The site on this DUF192 domain-containing protein from Chloroflexota posed a problem of fitting greasy surfaces together. It offered aromatic rings and leucines, spread over helix and loops and interspersed with polar and positively charged groups, and a small helical binder had to cover the former while accommodating the latter. All structures and all shifts in binding described here were computed, and none was checked by measurement.

Target sequence: MFKHGMKDHSVTIRNLSNPAIAPIRGKWCQSFLARLRGFTFRSQLKPEEGLVLVESRDSRIETSIHMLFVWTDLAVAWVNSQNQVVDTVLAKAWRPFYGPIKPARYVIEYHPARYGELQIGDQIAFDHD

Starting minibinder, 79 residues: QYTIEDLERMGLDSPGSWRDFLREIWENAKPLLSDAQAASLRATLRVFFDLAKDDEEGRRQYAEFFIRNLRQLKARAAQ

Predicted starting complex, target first:
């Protein structure tokens, strides 16, 4: 019987502070390789598409991201262990690193046209299937 | 100089071999990238060196990532 922690699986991301925005549907990327792979070699996303990079604790360093081999811009929100957005950026394709101004546990990457829909201070919900 | 097959066989058991591996990733990728992309890769490789210089399992996982992406970069350039 394999009882492992949740590996990579689908998740629905909702903004509880602004419920009018459409949910983001994406991948819960908890394994090392899933987090490293991200949206590499993707040139576009579906409007609802995103992913969550999952760390074990709040950290600035561990939730820093790279845009190497990512051929599209990505909207990015850093979320702490209290499910609050602590930083956001529009990450440009192929730029070296982006890191949050405050410690975070989760990184939400989503469609660049939706940048601004997750704002600092917003409360986030992650619905696991 | 080094082929992808050579990169797959490189030792990663020390910080020195890790630096050599990342240098070969750089040499293989650079001709296929714009100057700005190459500069971004170079800057980021310095960070990855530091992140995994004392972590052999991390070096192996990062190496898998870089080899996979180098393959895709070469395939993209061939089209």
């Amino acid at each position: 019987m394999f009882k492992h922690g949740m590996k990579d699986h689908s998740v629905t991301i909702r903004n509880l502070s602004n419920p009018a925005i459409a949910p983001i549907r994406g991948k819960w990327c908890q394994s090392f390789l899933a987090r490293l792979r991200g949206f590499t070699f993707r040139s576009q996303l579906k409007p609802e598409e995103g992913l969550v990079l999952v760390e074990s604790r709040d950290s600035r360093i561990e939730t820093s991201i790279h845009m190497l081999f990512v051929w599209t811009d990505l909207a990015v929100a850093w979320v702490n262990s209290q499910n609050q957005v602590v930083d956001t950026v529009l990450a440009k394709a192929w730029r070296p690193f982006y890191g949050p101004i405050k410690p975070a546990r989760y990184v939400i990457e989503y469609h660049p046209a939706r940048y601004g829909e997750l704002q600092i201070g917003d409360q986030i919900a992650f619905d696991h299937d | 100089q080094y082929t992808i097959e050579d990169l797959e066989r490189m030792g990663l058991d020390s910080p020195g071999s890790w630096r050599d591996f990342l240098r070969e990733i750089w040499e293989n990728a650079k001709p296929l990238l714009s100057d700005a992309q190459a500069a971004s890769l170079r800057a980021t490789l310095r960070v990855f060196f530091d992140l995994a210089k004392d972590d052999e399992e991390g070096r192996r996982q990062y190496a898998e990532f870089f080899i996979r992406n180098l393959r895709q970069l070469k395939a993209r350039a061939a089209q």

The binder faced the target with helices 3 and 4 and a loop residue. Each step mutated the template, meaning the best design up to that point, and was compared with it. Mutations always refer to the binder.

Step 1 combined A43->I and T44->G in helix 3. A43 had no steady contact, while T44 lay against target L68 and F97. Predicted binding improved greatly over the starting design. I43 reached target P96, and G44 only grazed the threonine's former partners. Binder L41 also picked up target F69, and binder F48 picked up target H66. A larger hydrophobe at 43 and extra room at 44 may together have let the helix settle, although their shares could not be separated. This design became the template.

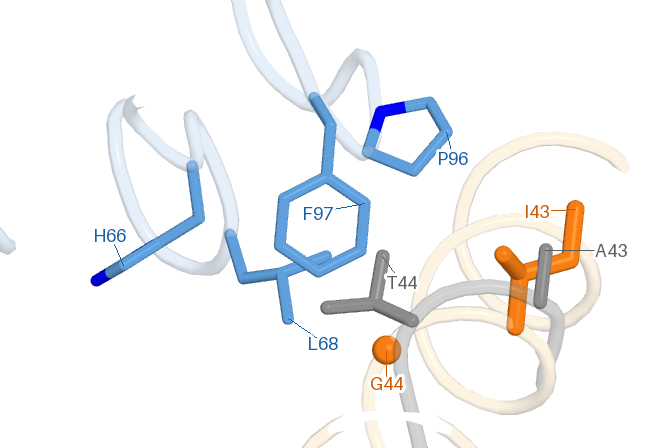
A43->I and T44->G near target H66, L68, P96 and F97, with old side chains in gray, new ones in orange and target residues in blue. Each close-up shows one of several predicted models, with close polar atoms joined by dashes; some don't hold up in repeat predictions, and the text doesn't count them.

Step 2 paired L33->S in the loop with Q72->L in helix 4. The leucine had rested on target W94 and the glutamine on target F41. Carrying both, the binder was probably far weaker than the template. No reliable pose emerged, so new contacts could not be read. Serine would cover little of a tryptophan ring, but either mutation could have been responsible.

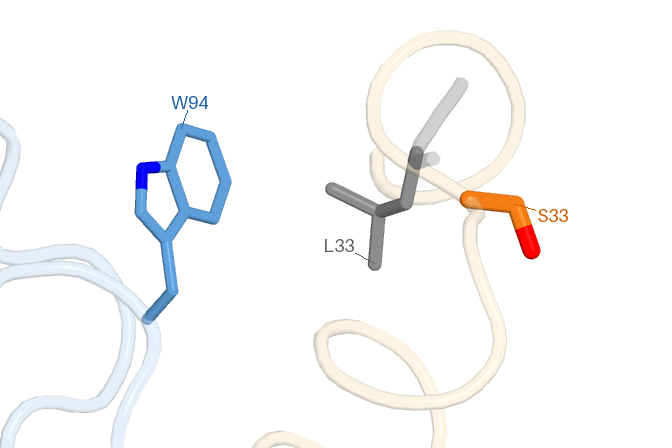
L33->S beside target W94.

In step 3 the binder was changed by L33->E and S40->E. Besides the loop leucine's contact with target W94, this involved a helix 3 serine that, in the starting design, hydrogen-bonded to the backbone of W94 and touched target P96. What followed for predicted binding was severe impairment, and the model could not place the binder with confidence. Carboxylates are costly to bury against rings, a plausible difficulty at either position.

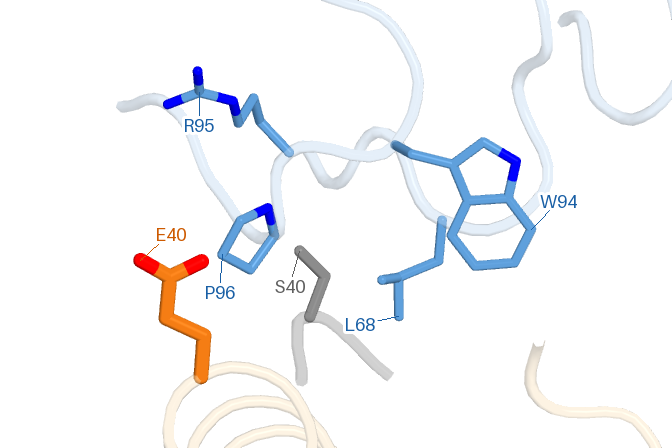
S40->E near target L68, W94, R95 and P96, with the variant laid onto the earlier design's pose.

Step 4 made R68->E in helix 4, where the arginine leaned on target R37 despite their shared positive charge. With glutamate, the modelled complex seemed about as tightly bound as before. E68 hardly reached R37, so relief from repulsion may have been offset by lost packing. The template kept R68.

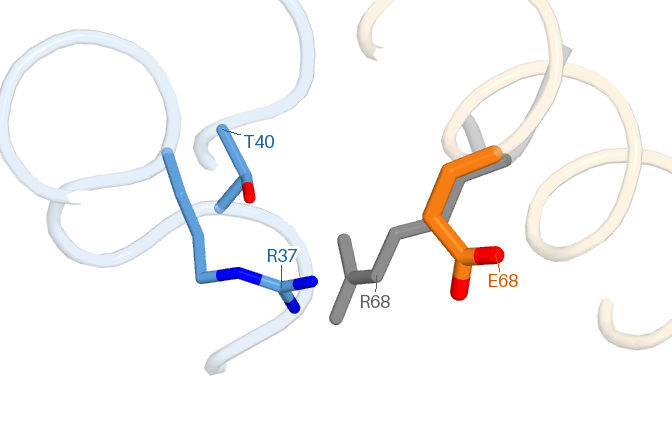
R68->E near target R37 and T40.

Step 5 was R76->I, replacing a helix 4 arginine that lay on target W71. Predicted binding deteriorated relative to the template. I76 touched target F41 instead, and binder S40 gained contact with target W94. Arginine's long chain and flat, charged tip can lie along an indole ring, which the shorter, branched isoleucine apparently could not reach.

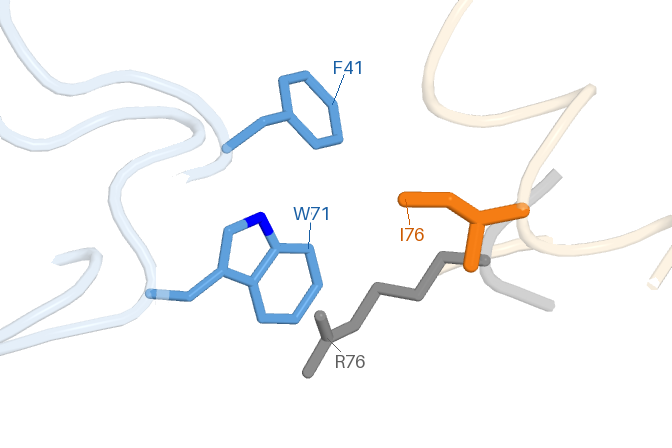
R76->I near target F41 and W71.

Step 6 joined Q61->K and L73->H in helix 4, whose original residues touched target F32 and W71, respectively. Carrying this pair, the binder was expected to be much weaker, and its placement was uncertain. Both mutations brought more polar chemistry next to aromatic rings, but neither could be blamed individually.

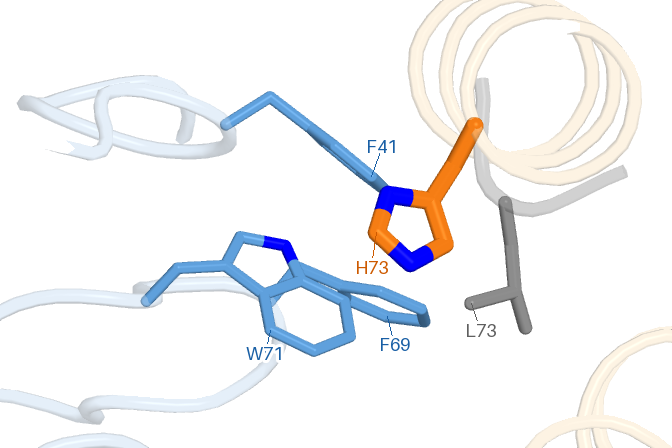
L73->H near target F41, F69 and W71, with the variant superimposed on the earlier design's pose.

In step 7 the mutation was F65->A, in the middle of the helix 4 face, where the ring sat against target L36 and T40. The computed result was a large loss of binding. A65 retained only L36, and binder R68 slipped off target R37, although binder L73 gained target F69. A methyl group probably left much of the ring's space empty.

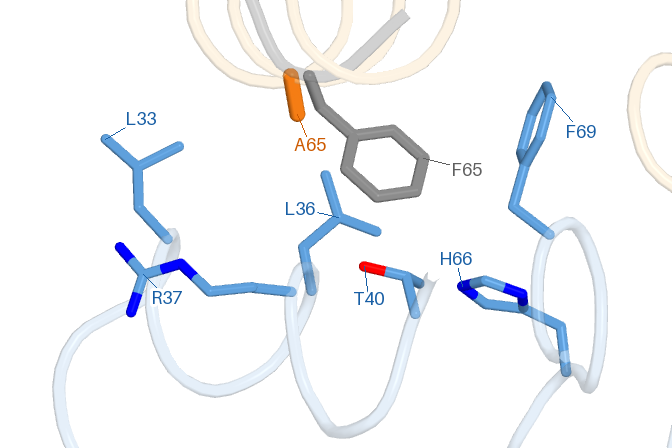
F65->A among target L33, L36, R37, T40, H66 and F69.

Step 8 tried Q37->N in helix 3, shortening a side chain that touched target W94. The modelled complex seemed just as tightly bound. N37 still met W94, and binder S40 now packed there too, suggesting that either amide would serve. The template was unchanged.

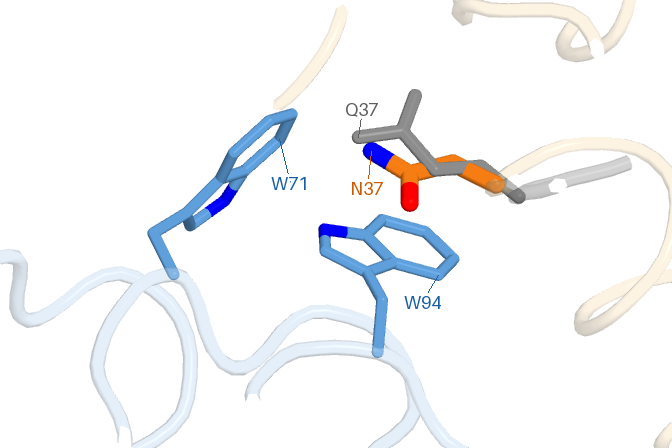
Q37->N near target W71 and W94.

Step 9 introduced F48->N in helix 3, where the phenylalanine contacted target L36 and H66. Binding was predicted to fall below the template's. N48 found no steady partner, binder V47 lost target F97, and binder F65 traded target T40 for F69. A new hydrogen bond from binder R68 to target T40 evidently did not compensate. The small amide was probably too short and polar to replace the ring.

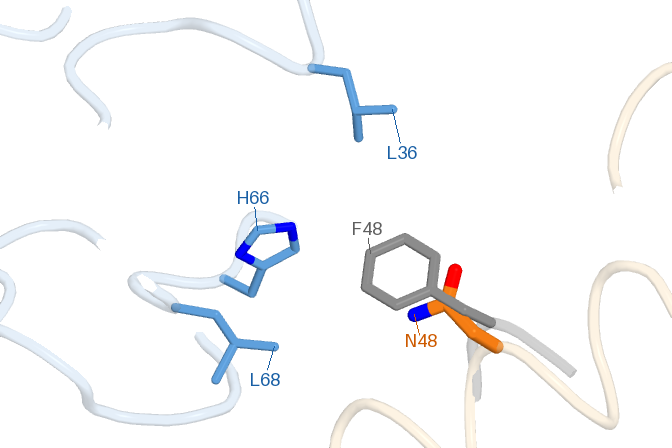
F48->N near target L36, H66 and L68.

Step 10 made F65->W, enlarging the ring that rested on target L36 and T40. Carrying tryptophan, the binder was probably far weaker. W65 lay against target R37, T40 and F41 and no longer on L36. Binder F48 also lost target L36, and binder R68 lost target R37. Taken with the alanine result, this suggested a space suited to phenylalanine, where extra bulk disturbed the neighbors.

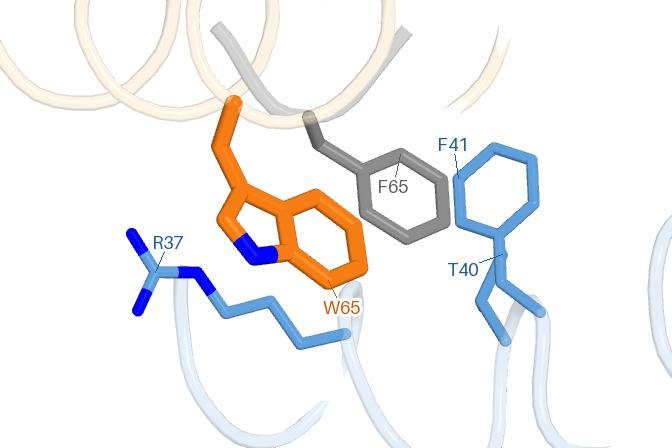
F65->W near target R37, T40 and F41, with the old binder laid onto the new pose.

In step 11 the binder received L41->N in helix 3 and Q61->V in helix 4. L41 had touched target F69, and Q61 target F32. Predicted binding was badly impaired, with no dependable pose to inspect. Losing a hydrophobe at 41 could explain this, as could placing a short, branched residue, less comfortable in a helix, at 61.

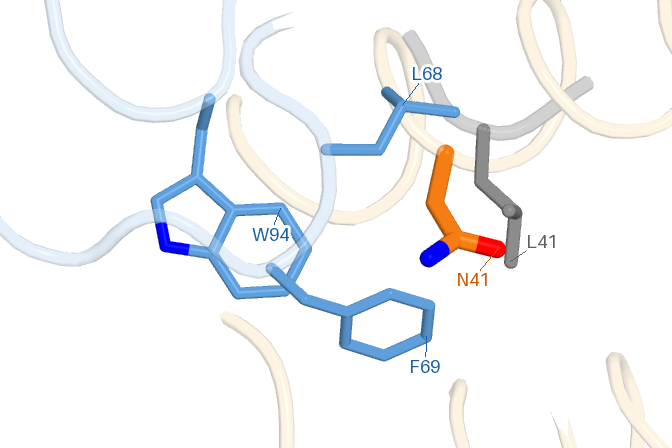
L41->N near target L68, F69 and W94.

Step 12 brought together L73->W and R76->L, at helix 4 positions that both bore on target W71. With these, the complex seemed much more loosely bound in the prediction, and no convincing arrangement was found. Crowding at 73 or reduced reach at 76 might have been the cause, but there were no contacts to decide between them.

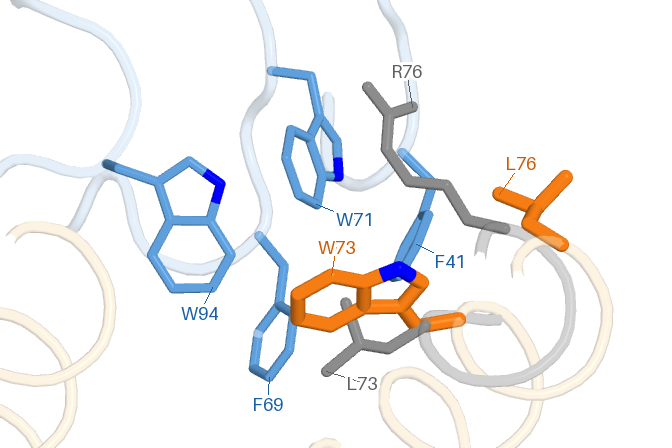
L73->W and R76->L near target F41, F69, W71 and W94.

Step 13 was F65->G, removing the side chain that met target L36 and T40. Computed binding deteriorated sharply. G65 merely brushed target L33 and L36, and binder F66 lost target F69. As with alanine, a gap was the likely penalty, and glycine may also have loosened the helix.

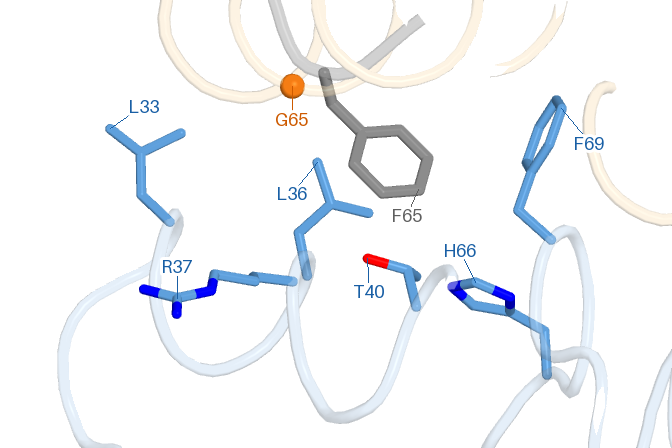
F65->G among target L33, L36, R37, T40, H66 and F69.

Step 14 made L73->M and R76->M, again changing the residues that lay on target W71. Carrying the methionines, the binder was probably weaker than the template. M73 moved to target F41 and F69, while M76 touched F41 and kept W71. Binder F65 gained target F69, but binder F48 lost target H66 and binder N69 lost target F41. The flexible chains seemed to rearrange the packing without improving it.

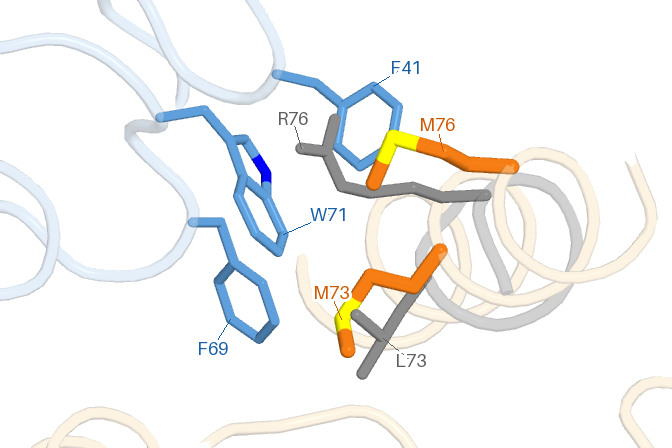
L73->M and R76->M near target F41, F69 and W71.

In step 15 the change was Q72->K, at the helix 4 position touching target F41. There was essentially no net effect on predicted binding. K72 kept the contact, perhaps because both side chains can lay methylene groups against the ring and leave their polar ends in water. The template retained Q72.

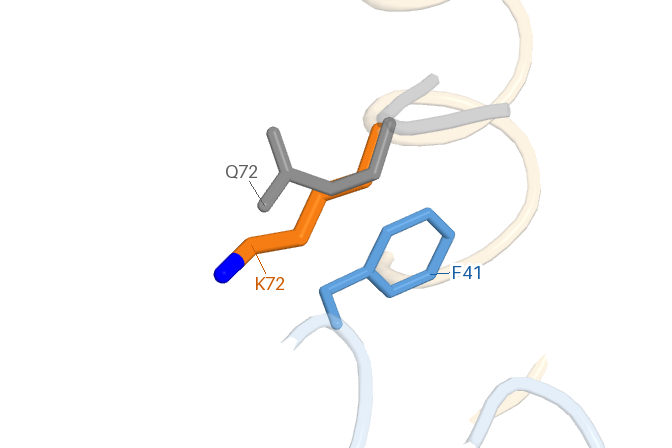
Q72->K beside target F41.

Step 16 tested G44->I in helix 3, where glycine only skimmed target L68 and F97. With isoleucine, the modelled complex seemed far more loosely bound. I44 pressed on target L68 and P96, and binder F65 gained target F69, but binder F48 lost target H66. That last contact had also been absent with threonine at 44, so a branched side chain here may have propped the helix away from the surface.

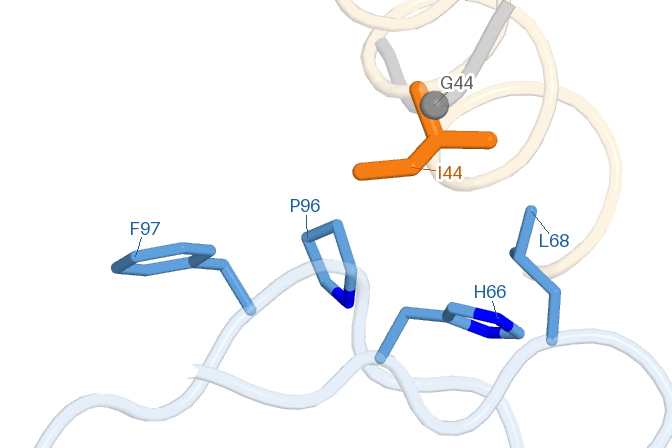
G44->I near target H66, L68, P96 and F97.

Step 17 made N69->S in helix 4, where the asparagine sat against target F41 and F69. Predicted binding improved over the template. S69 kept both contacts, and binder F65 added target F69. The smaller residue may have let the surfaces close, although that added contact had also appeared in poorer variants and could not alone explain the gain. The mutation was kept.

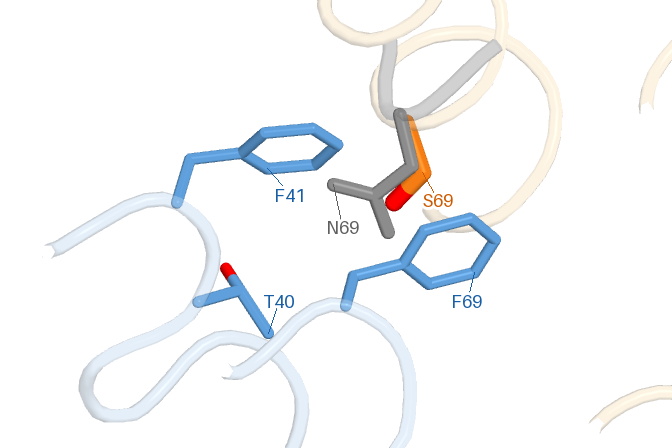
N69->S near target T40, F41 and F69.

The best design overall therefore carried A43->I, T44->G and N69->S. It had a confidently modelled interface and was predicted to bind far better than the start.

Final sequence: QYTIEDLERMGLDSPGSWRDFLREIWENAKPLLSDAQAASLRIGLRVFFDLAKDDEEGRRQYAEFFIRSLRQLKARAAQ

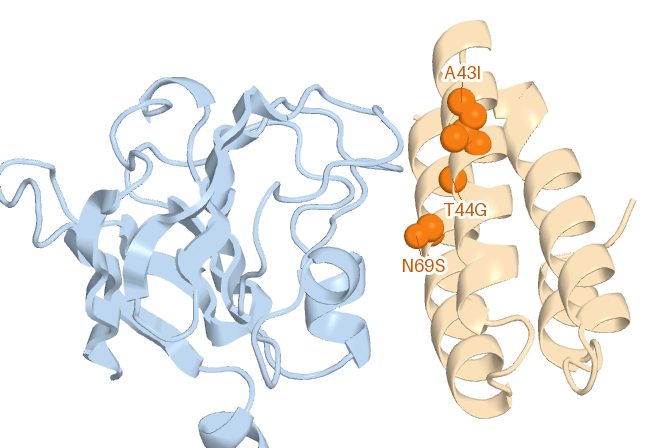
The whole final complex, with the target in pale blue, the binder in pale orange and side chains that differ from the start as orange spheres.

For this target, the predictions favored phenylalanine at binder positions 48 and 65, sharing target L36, and arginine at 76 reaching target W71. They favored a hydrophobe at 43 over target P96 together with glycine at 44, and a small serine at 69 against target F41 and F69. Binder L33, S40, L41, Q61 and L73 also looked worth keeping, though they were only changed in pairs. There was latitude for asparagine at 37, glutamate at 68 and lysine at 72. The predictions argued against shrinking or enlarging the ring at 65, replacing the ring at 48 with a small polar group, putting a bulky branched residue at 44, or assuming that greasier residues at 73 and 76 would fit better.